Mutating a minibinder against the ADP compounds hydrolase NudE

Target, NudE from a Gammaproteobacteria bacterium: MTLTPEILSVTSVARSRLFHIEQVDLRFNNGTEVQFERLQSDSAGSVLIVPVEGDELVLIREYAVGTERYELSFPKGNIDTGEEPHVAACRELQEEIGMASSNIRLLRRIIVSPAYVNRPIWILLATDLSVDPLPGDEPEELEQLRWPVNRMWELLEREDFCDGVNQLALYALGHVMKVLPY

Starting binder: GRGRDRDADDSFERLLQALRERRDEVRAALEEAEERGEELSEEEREEYERYLENADRVIEALEDFLRN

Predicted complex (target, then binder):
């Protein structure tokens, strides 16, 4: 029947505006009891969008407080409550790069660190772009970078293209296109 | 192939066409520079050649993908 461990209790350990750490007391089927910690997540997850216009990828540069640098990234954002992932993707594109997309395709759905947090990310390909901006929420205007598709793997050599989900998105695109890494 | 998303295939066909057009433009620019006797540095020539080689590789991969 059910083979998952029993959750005995869940207790709050620490809370800030963005983070909520919980302790989870578990009993495994063999009777072993342990305490694990996780991040509580009550978001619907997020989208990361690979936009292709002509023969170019469209990326942004955004300040990342964790690394204290401007990092190169595909457009991304949280899914609003009740919002479908493809709707969120189109909205985020309009907010971050000023473009609407009439063709959004799922490349991969992932969870980055399931041992610690349940937060899904939909990685989506956006094509058939047209100028159609929406106001953004970012504290500053985002710099855009256009990158040739035929040099896509060179992105992996950039120190500012360091985010693991962004790198996975690049591999997912290459897989669909049957284009191998150099 | 059969059962493949037609909207997605159309998007990749447009990408393929864009890649071919850009490759042809770059190749033509290189050939015109050579015919006019313009001096290209070794690095400039190597950059043109690298671009064209990468474009050919991606174009061939997409052609194979769309054919199947």
């Amino acid at each position: 029947m059910t083979l998952t461990p029993e959750i005995l209790s869940v207790t709050s350990v620490a809370r800030s505006r963005l983070f909520h750490i919980e302790q989870v007391d578990l009993r495994f089927n063999n009777g072993t009891e342990v305490q694990f910690e996780r991040l509580q997540s009550d978001s619907a997850g997020s989208v990361l969008i690979v936009p292709v216009e002509g023969d170019e990828l469209v990326l942004i540069r955004e300040y990342a407080v964790g690394t204290e640098r401007y990092e190169l990234s595909f457009p991304k954002g949280n899914i609003d409550t009740g919002e479908e992932p493809h709707v969120a993707a189109c909205r985020e594109l309009q907010e971050e790069i000023g473009m609407a997309s009439s063709n959004i395709r799922l490349l991969r759905r992932i969870i980055v660190s399931p041992a610690y947090v349940n937060r899904p990310i939909w990685i989506l390909l956006a094509t058939d772009l047209s100028v159609d901006p929406l106001p953004g929420d970012e504290p500053e205007e985002l710099e855009q970078l256009r990158w040739p598709v035929n040099r896509m793997w060179e992105l992996l050599e950039r120190e500012d293209f360091c985010d693991g989900v962004n790198q996975l998105a690049l591999y997912a695109l290459g897989h669909v296109m049957k284009v191998l890494p150099y | 192939g059969r059962g493949r998303d037609r909207d997605a295939d159309d998007s990749f066909e447009r990408l393929l066409q864009a890649l071919r057009e850009r490759r042809d433009e770059v190749r033509a620019a290189l050939e015109e520079a050579e015919e006019r006797g313009e001096e290209l540095s070794e690095e400039e020539r190597e950059e043109y050649e690298r671009y064209l080689e990468n474009a050919d590789r991606v174009i061939e991969a997409l052609e194979d993908f769309l054919r199947n």

All structures and effects reported here were computed by structure prediction, not measured.

Round 1. As a variant of the starting design, L15->V, L19->M and Y51->R was predicted to be a much weaker binder. Binder L15 and L19, on helix 1, had rested against target D55, with L15 also reaching M177. On helix 2, Y51 had lain against target N150 and R151. The variant could not be placed reliably, leaving the cause open, although an arginine beside R151 might be repelled.

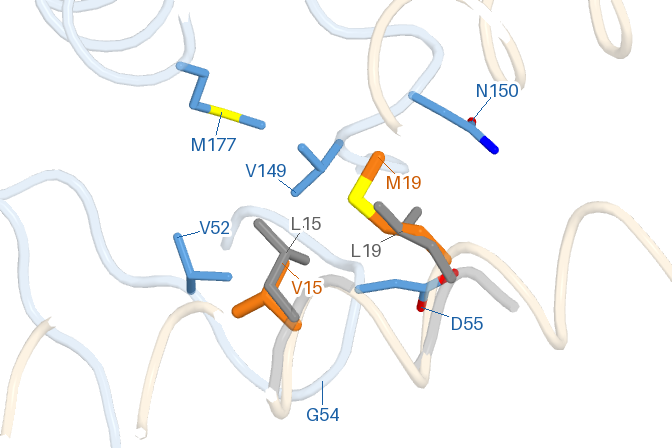
L15->V and L19->M near target D55, V149 and M177, with old side chains gray, new ones orange and target residues blue. Dashes in these pictures mark polar contacts in a single prediction; a bond that most other predictions lack is treated as absent in the text.

Round 2. The variant carrying D7->Y, R50->E and A55->L behaved in the model as a compromised binder. The backbone of binder D7 had hydrogen-bonded to target N103, R50 had grazed target E154, and A55 had sat against target N150. No dependable complex emerged, but leucine may have been too large for alanine's space.

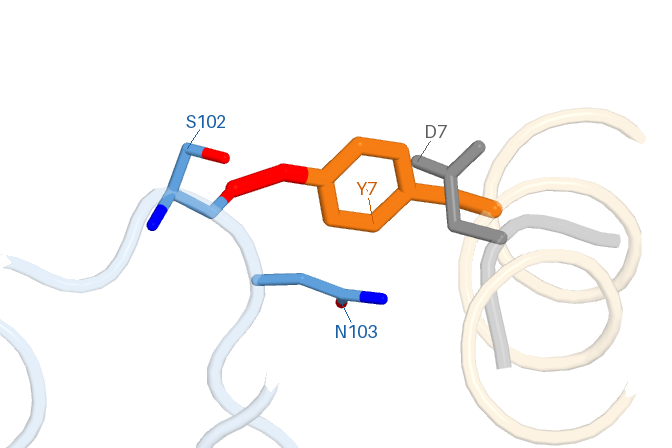
D7->Y beside target S102 and N103.

Round 3. The predicted effect of S11->T, R22->Q and E47->S on binding was strongly detrimental. Binder S11 had hydrogen-bonded to target N103 and T127, R22 had leaned on target D55, and E47 had brushed target R151. Two charges facing opposite charges were removed, a plausible cost, though the variant's position was too uncertain to confirm it.

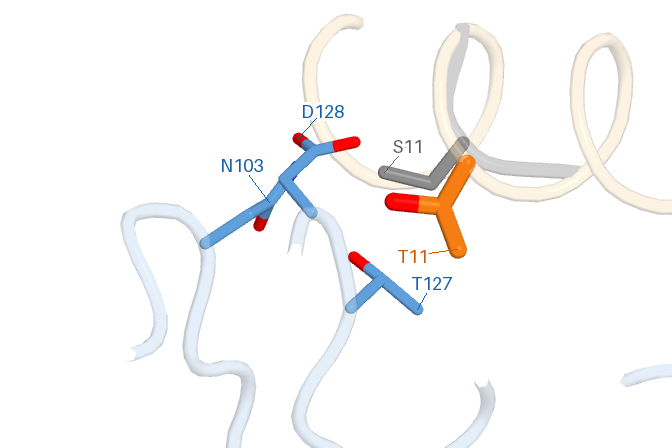
S11->T, laid onto the earlier design's pose, with target N103, T127 and D128.

Round 4. With D7->N, E47->Q and A61->V, the binder was predicted to hold the target less firmly. Two acids, near target N103 and R151, became neutral amides, and a branched side chain replaced the alanine against target V179. With no trustworthy arrangement to inspect, the contacts offered no explanation.

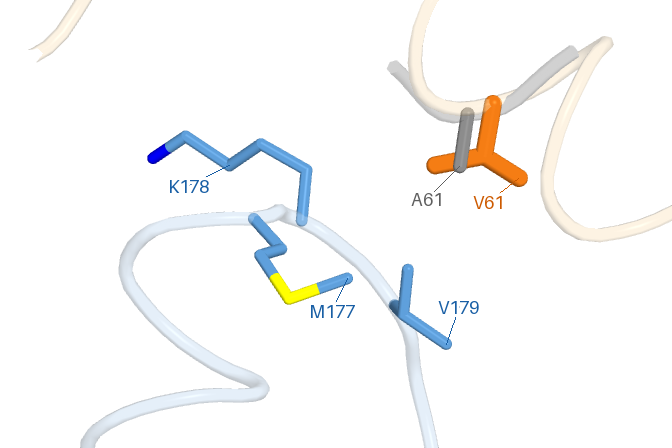
A61->V with target M177, K178 and V179.

Round 5. The Y51->H, N54->S and A61->Q variant, modelled with the target, was seemingly a much stronger binder. Binder H51 kept the backbone hydrogen bond to target N150 but shed tyrosine's packing, while S54 hydrogen-bonded to N150 where asparagine had only touched it. Q61 stayed against target V179 and was long enough to bond to the L180 backbone. On helix 1, L15 traded target M177 for V149, and R22 gained a salt bridge to target E56. The new polar pairings probably helped, though none was tested alone. This became the running best.

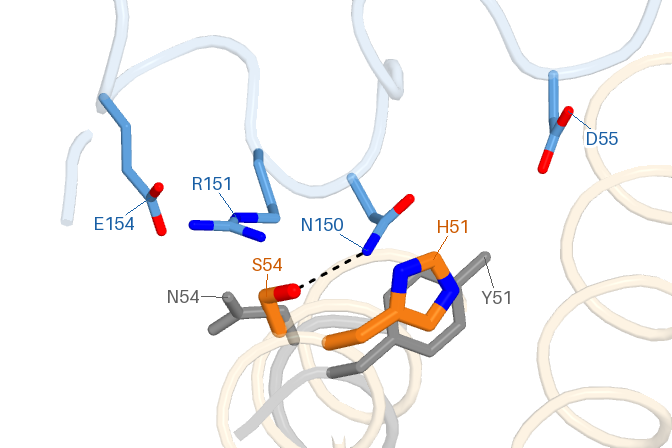
Y51->H and N54->S near target N150, R151 and E154.

Round 6. Engineered into the running best, A8->Y, V58->K and F65->Y loosened predicted binding. Binder Y8 spread from target R105 to L107 and V176 and bonded to the L106 backbone. However, K58 lost valine's contact with target V179, and Y65 only skimmed M177 and K178, where phenylalanine had nestled. Adding polarity to this nonpolar packing may have outweighed the gains.

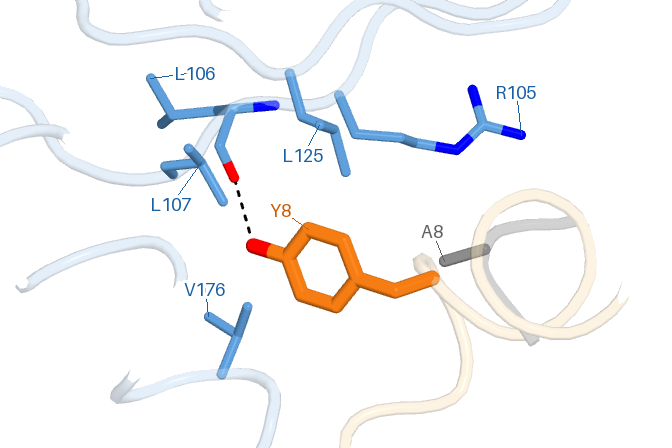
A8->Y among target R105, L106, L107, L125 and V176.

Round 7. As a variant of the running best, A8->D, A18->R and E47->D was predicted to be a stronger binder. Binder D8 added a salt bridge to alanine's contact with target R105. R18 stayed against target G54 and D55, bringing positive charge to an acidic loop, and D47 preserved the salt bridge to target R151. Binder L15 regained target M177, and L19 gained V149 and a backbone bond to N150, although H51 and S54 lost their earlier bonds to N150. Better charge matching was a likely contributor. All three mutations joined the running best.

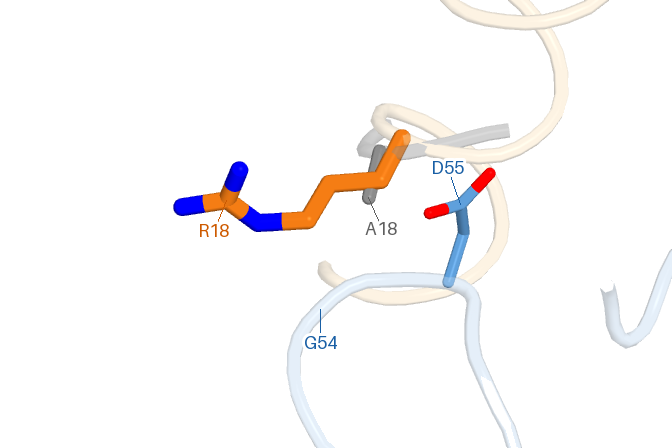
A18->R against target G54 and D55.

Round 8. The variant with D7->A, R57->Y and V58->M behaved as a severely compromised binder in the prediction. Binder A7 lost a faint contact with target N103, and Y57 left target Y182 for V179 and the L180 backbone. M58 touched more of the target than valine had, adding V149, M152 and M177, but binder L15 and L19 lost their hold on M177 and V149. Methionine may simply have displaced its neighbours.

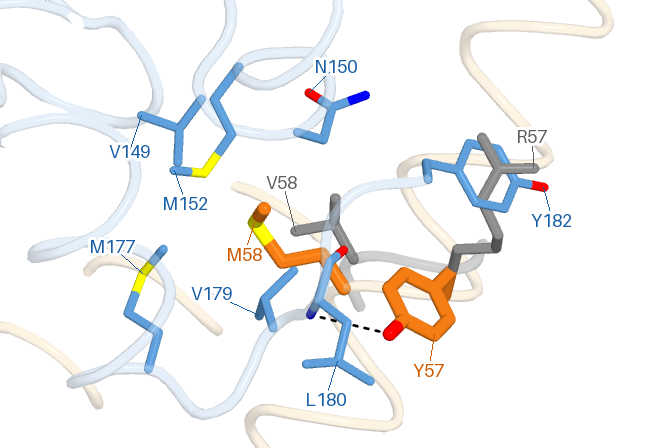
V58->M and R57->Y near target V149, M152, M177, V179 and Y182.

Round 9. The computed effect of R14->E, S54->R and I59->Q was highly unfavorable. Binder R14 had formed a salt bridge with target D128, S54 had bonded to the target N150 backbone, and I59 had hardly reached N150. No reliable structure resulted, but both the charge reversal and the bulk at position 54 were reasonable suspects.

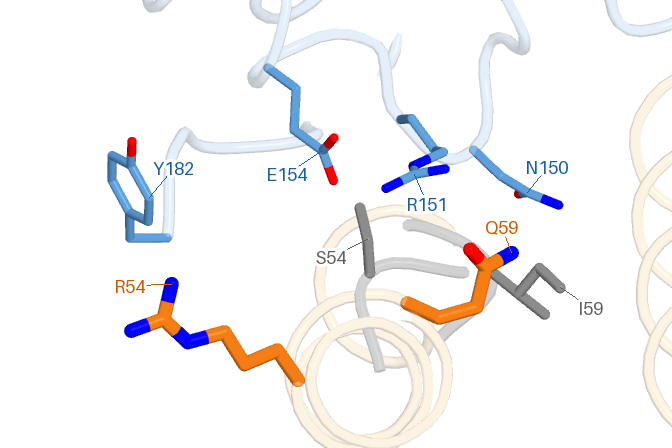
S54->R and I59->Q, laid onto the earlier design's pose, near target N150, R151 and Y182.

Round 10. With S11->A, R14->N and R50->F, the modelled binder held the target far less firmly. Binder A11 still touched target T127 but had no hydroxyl to bond with, and N14 could not keep the salt bridge to target D128. F50 replaced a positive charge near target R151 with a ring lying on R151 and E154. That apparently did not repay the polar losses on helix 1.

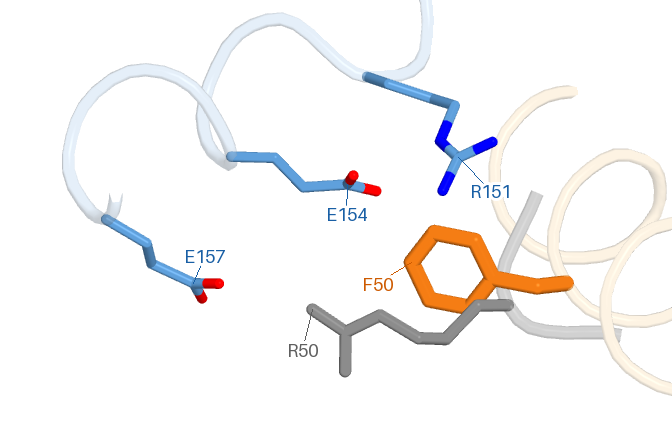
R50->F with target R151, E154 and E157.

Round 11. Modelled in complex, the F12->Y, R50->E and A55->F variant appeared to be a much weaker binder. Binder F12 had covered target L125, V176 and M177, whereas Y12 kept only M177, suggesting that a hydroxyl suited this nonpolar patch poorly. E50 merely exchanged one like-charged neighbour, target R151, for another, E154. F55 reached only target N150, as alanine had.

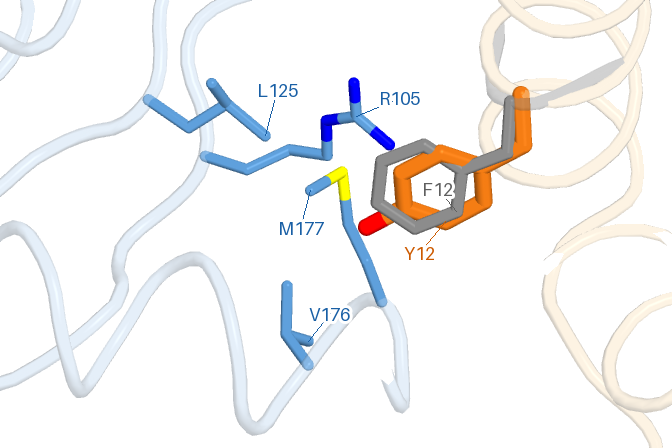
F12->Y with target R105, L125, V176 and M177.

Round 12. Introduced into the running best, H51->K, R57->K and F65->R greatly loosened computed binding. Binder K51 still lay against target R151, now charge against like charge, and the salt bridge from binder D47 to R151 disappeared. K57 scarcely reached target Y182, on which arginine had rested. R65 kept contact with target M177 and K178 and bonded to the V176 backbone, but approached R105. Repulsion at both target arginines may have contributed.

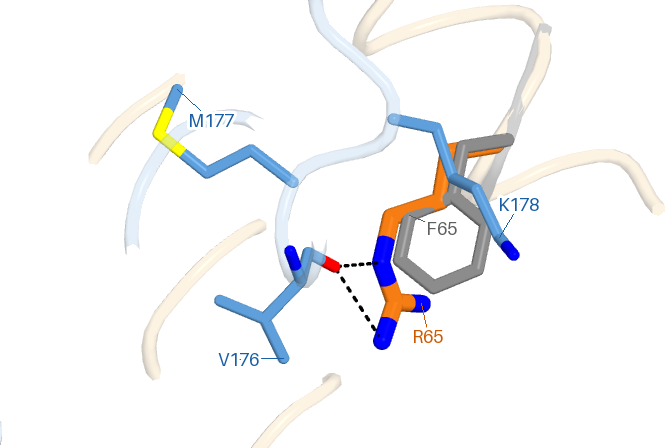
F65->R beside target V176, M177 and K178.

Round 13. As a variant of the running best, A55->V, Q61->F and L62->V was expected to bind much more weakly. The model found no convincing placement, so new contacts were unknown. Binder A55 had adjoined target N150, and L62 had met target M177, which valine might not reach. Phenylalanine could not have reproduced Q61's side-chain bond to the target L180 backbone.

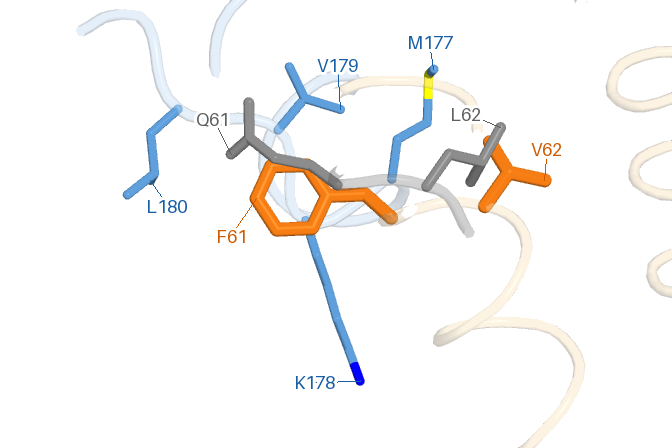
Q61->F and L62->V with target M177, K178, V179 and L180.

Round 14. The variant combining D8->V, R23->Q and A55->R behaved as a badly compromised binder in the model. Valine removed the charge that paired binder D8 with target R105, while R23 had only grazed target N150. Arginine might also have crowded N150 where A55 had fitted, but the complex was too uncertain to tell.

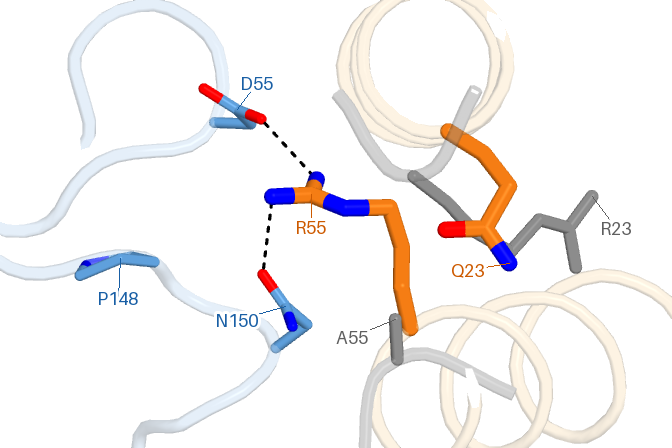
A55->R and R23->Q near target D55, P148 and N150.

Round 15. The effect of R14->E, L19->I and R57->H on predicted binding was sharply detrimental. Binder E14 faced target D128 acid to acid, turning a salt bridge into a probable repulsion. I19 still touched target N150 but lost leucine's backbone bond to it and its contacts with D55 and V149. H57 kept target Y182 and added a bond to the L180 backbone, evidently too little to compensate.

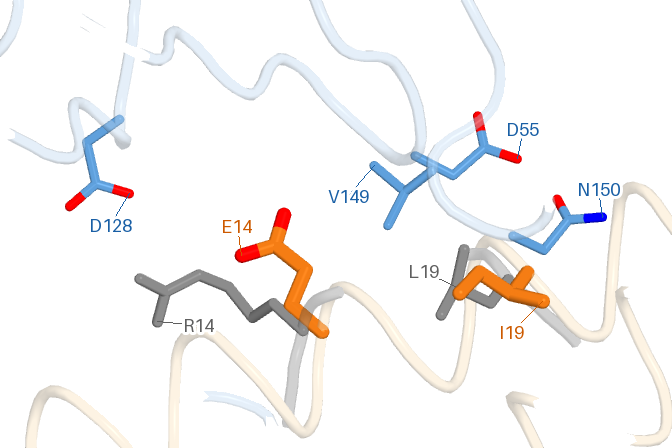
L19->I and R14->E with target D55, D128, V149 and N150.

Round 16. With A55->F, R57->S and V58->T, the binder was predicted to grip the target much less firmly. Binder F55 and T58 kept their predecessors' partners, target N150 and, for T58, V179, while the short S57 nearly lost target Y182. On helix 1, L19 lost target V149 and R22 its salt bridge to E56. Bulk at position 55 may have disturbed the neighbouring helix's fit.

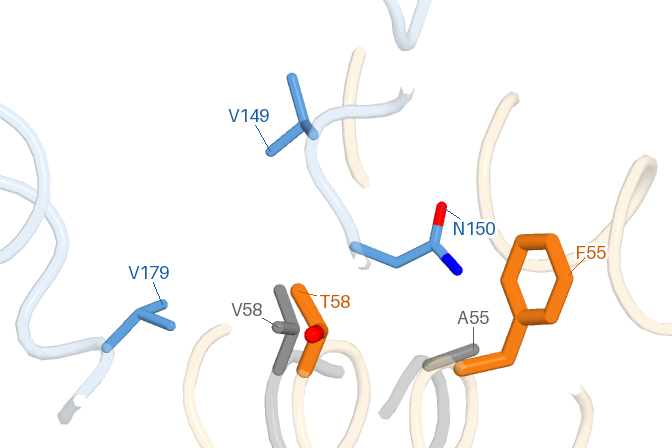
V58->T and A55->F with target V149, N150 and V179.

Round 17. In the modelled complex, the F12->L, L15->V and R50->Y variant seemed a far weaker binder. Binder L12 only skimmed the patch around target L125 and M177 that phenylalanine had covered. V15 touched target V52 in place of D55, V149 and M177. Y50 lay on target R151 and hydrogen-bonded to E154, but this apparently could not offset shrinking two central nonpolar side chains.

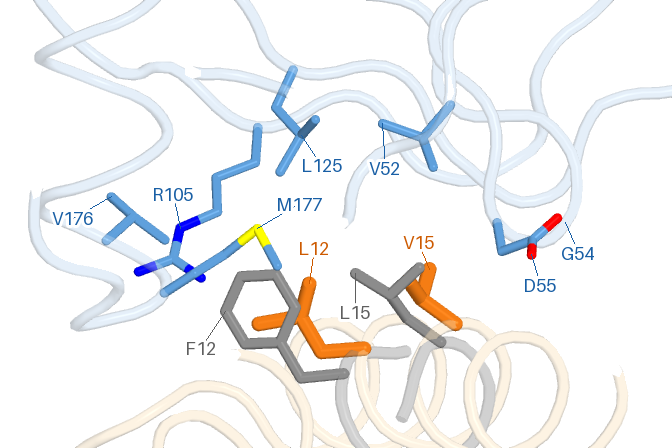
L15->V and F12->L near target V52, D55, L125, V176 and M177.

Round 18. Built into the running best, R18->S, H51->D and L62->H markedly loosened predicted binding. Binder R18 had lain on target G54 and D55, H51 on target R151, and L62 on target M177. Aspartate might have complemented R151, and polar histidine might have suited M177 poorly, but without a credible complex neither idea could be checked.

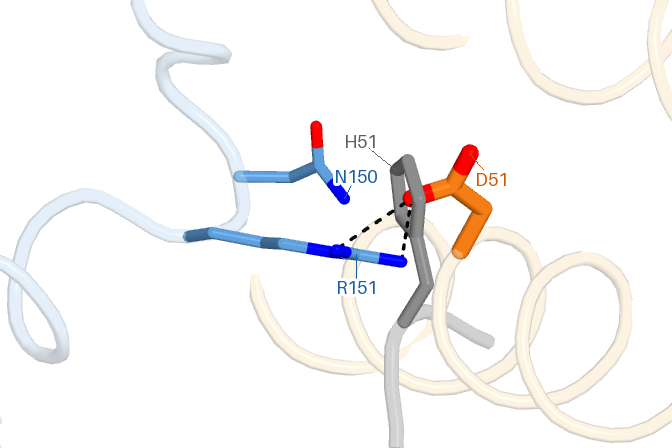
H51->D beside target N150 and R151.

The best design overall came from round 7. It carried A8->D, A18->R, E47->D, Y51->H, N54->S and A61->Q, and was predicted, with a confidently modelled interface, to bind much more strongly than the start.

Final binder: GRGRDRDDDDSFERLLQRLRERRDEVRAALEEAEERGEELSEEEREDYERHLESADRVIEQLEDFLRN

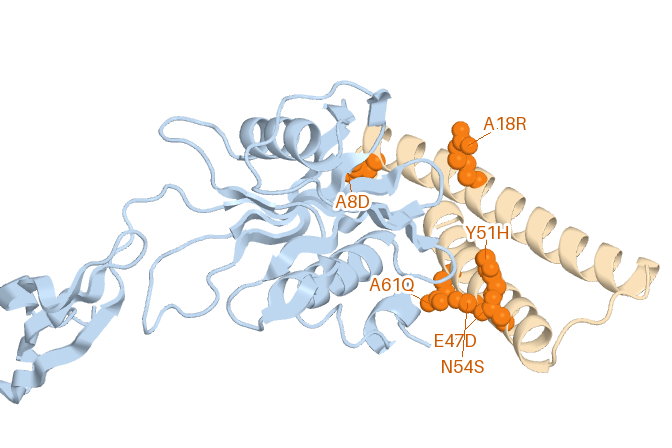
The whole final complex, with the target pale blue, the binder pale orange and side chains differing from the start as orange spheres.

Because mutations always came in threes, preferences at single positions remain inferences. The predictions favored a nonpolar core of binder F12, L15, L19, V58, L62 and F65, covering target L125, V149, V176, M177 and V179. Around it they favored matched charges: binder acids at 8 and 47 for target R105 and R151, and arginines at 14, 18 and 22 for target D128, D55 and E56. They also favored binder serines at 11 and 54 for target T127 and N150, glutamine at 61 for the L180 backbone, histidine at 51 against R151 and arginine at 57 against Y182.

The predictions argued against shrinking the core or making it polar, enlarging binder A55, removing the charge at binder 14, or placing a positive charge at binder 51. Extra contacts from larger side chains at binder 8, 50 or 58 never rescued a variant, so the predictions favored keeping the fit of both helices over adding contacts at one spot.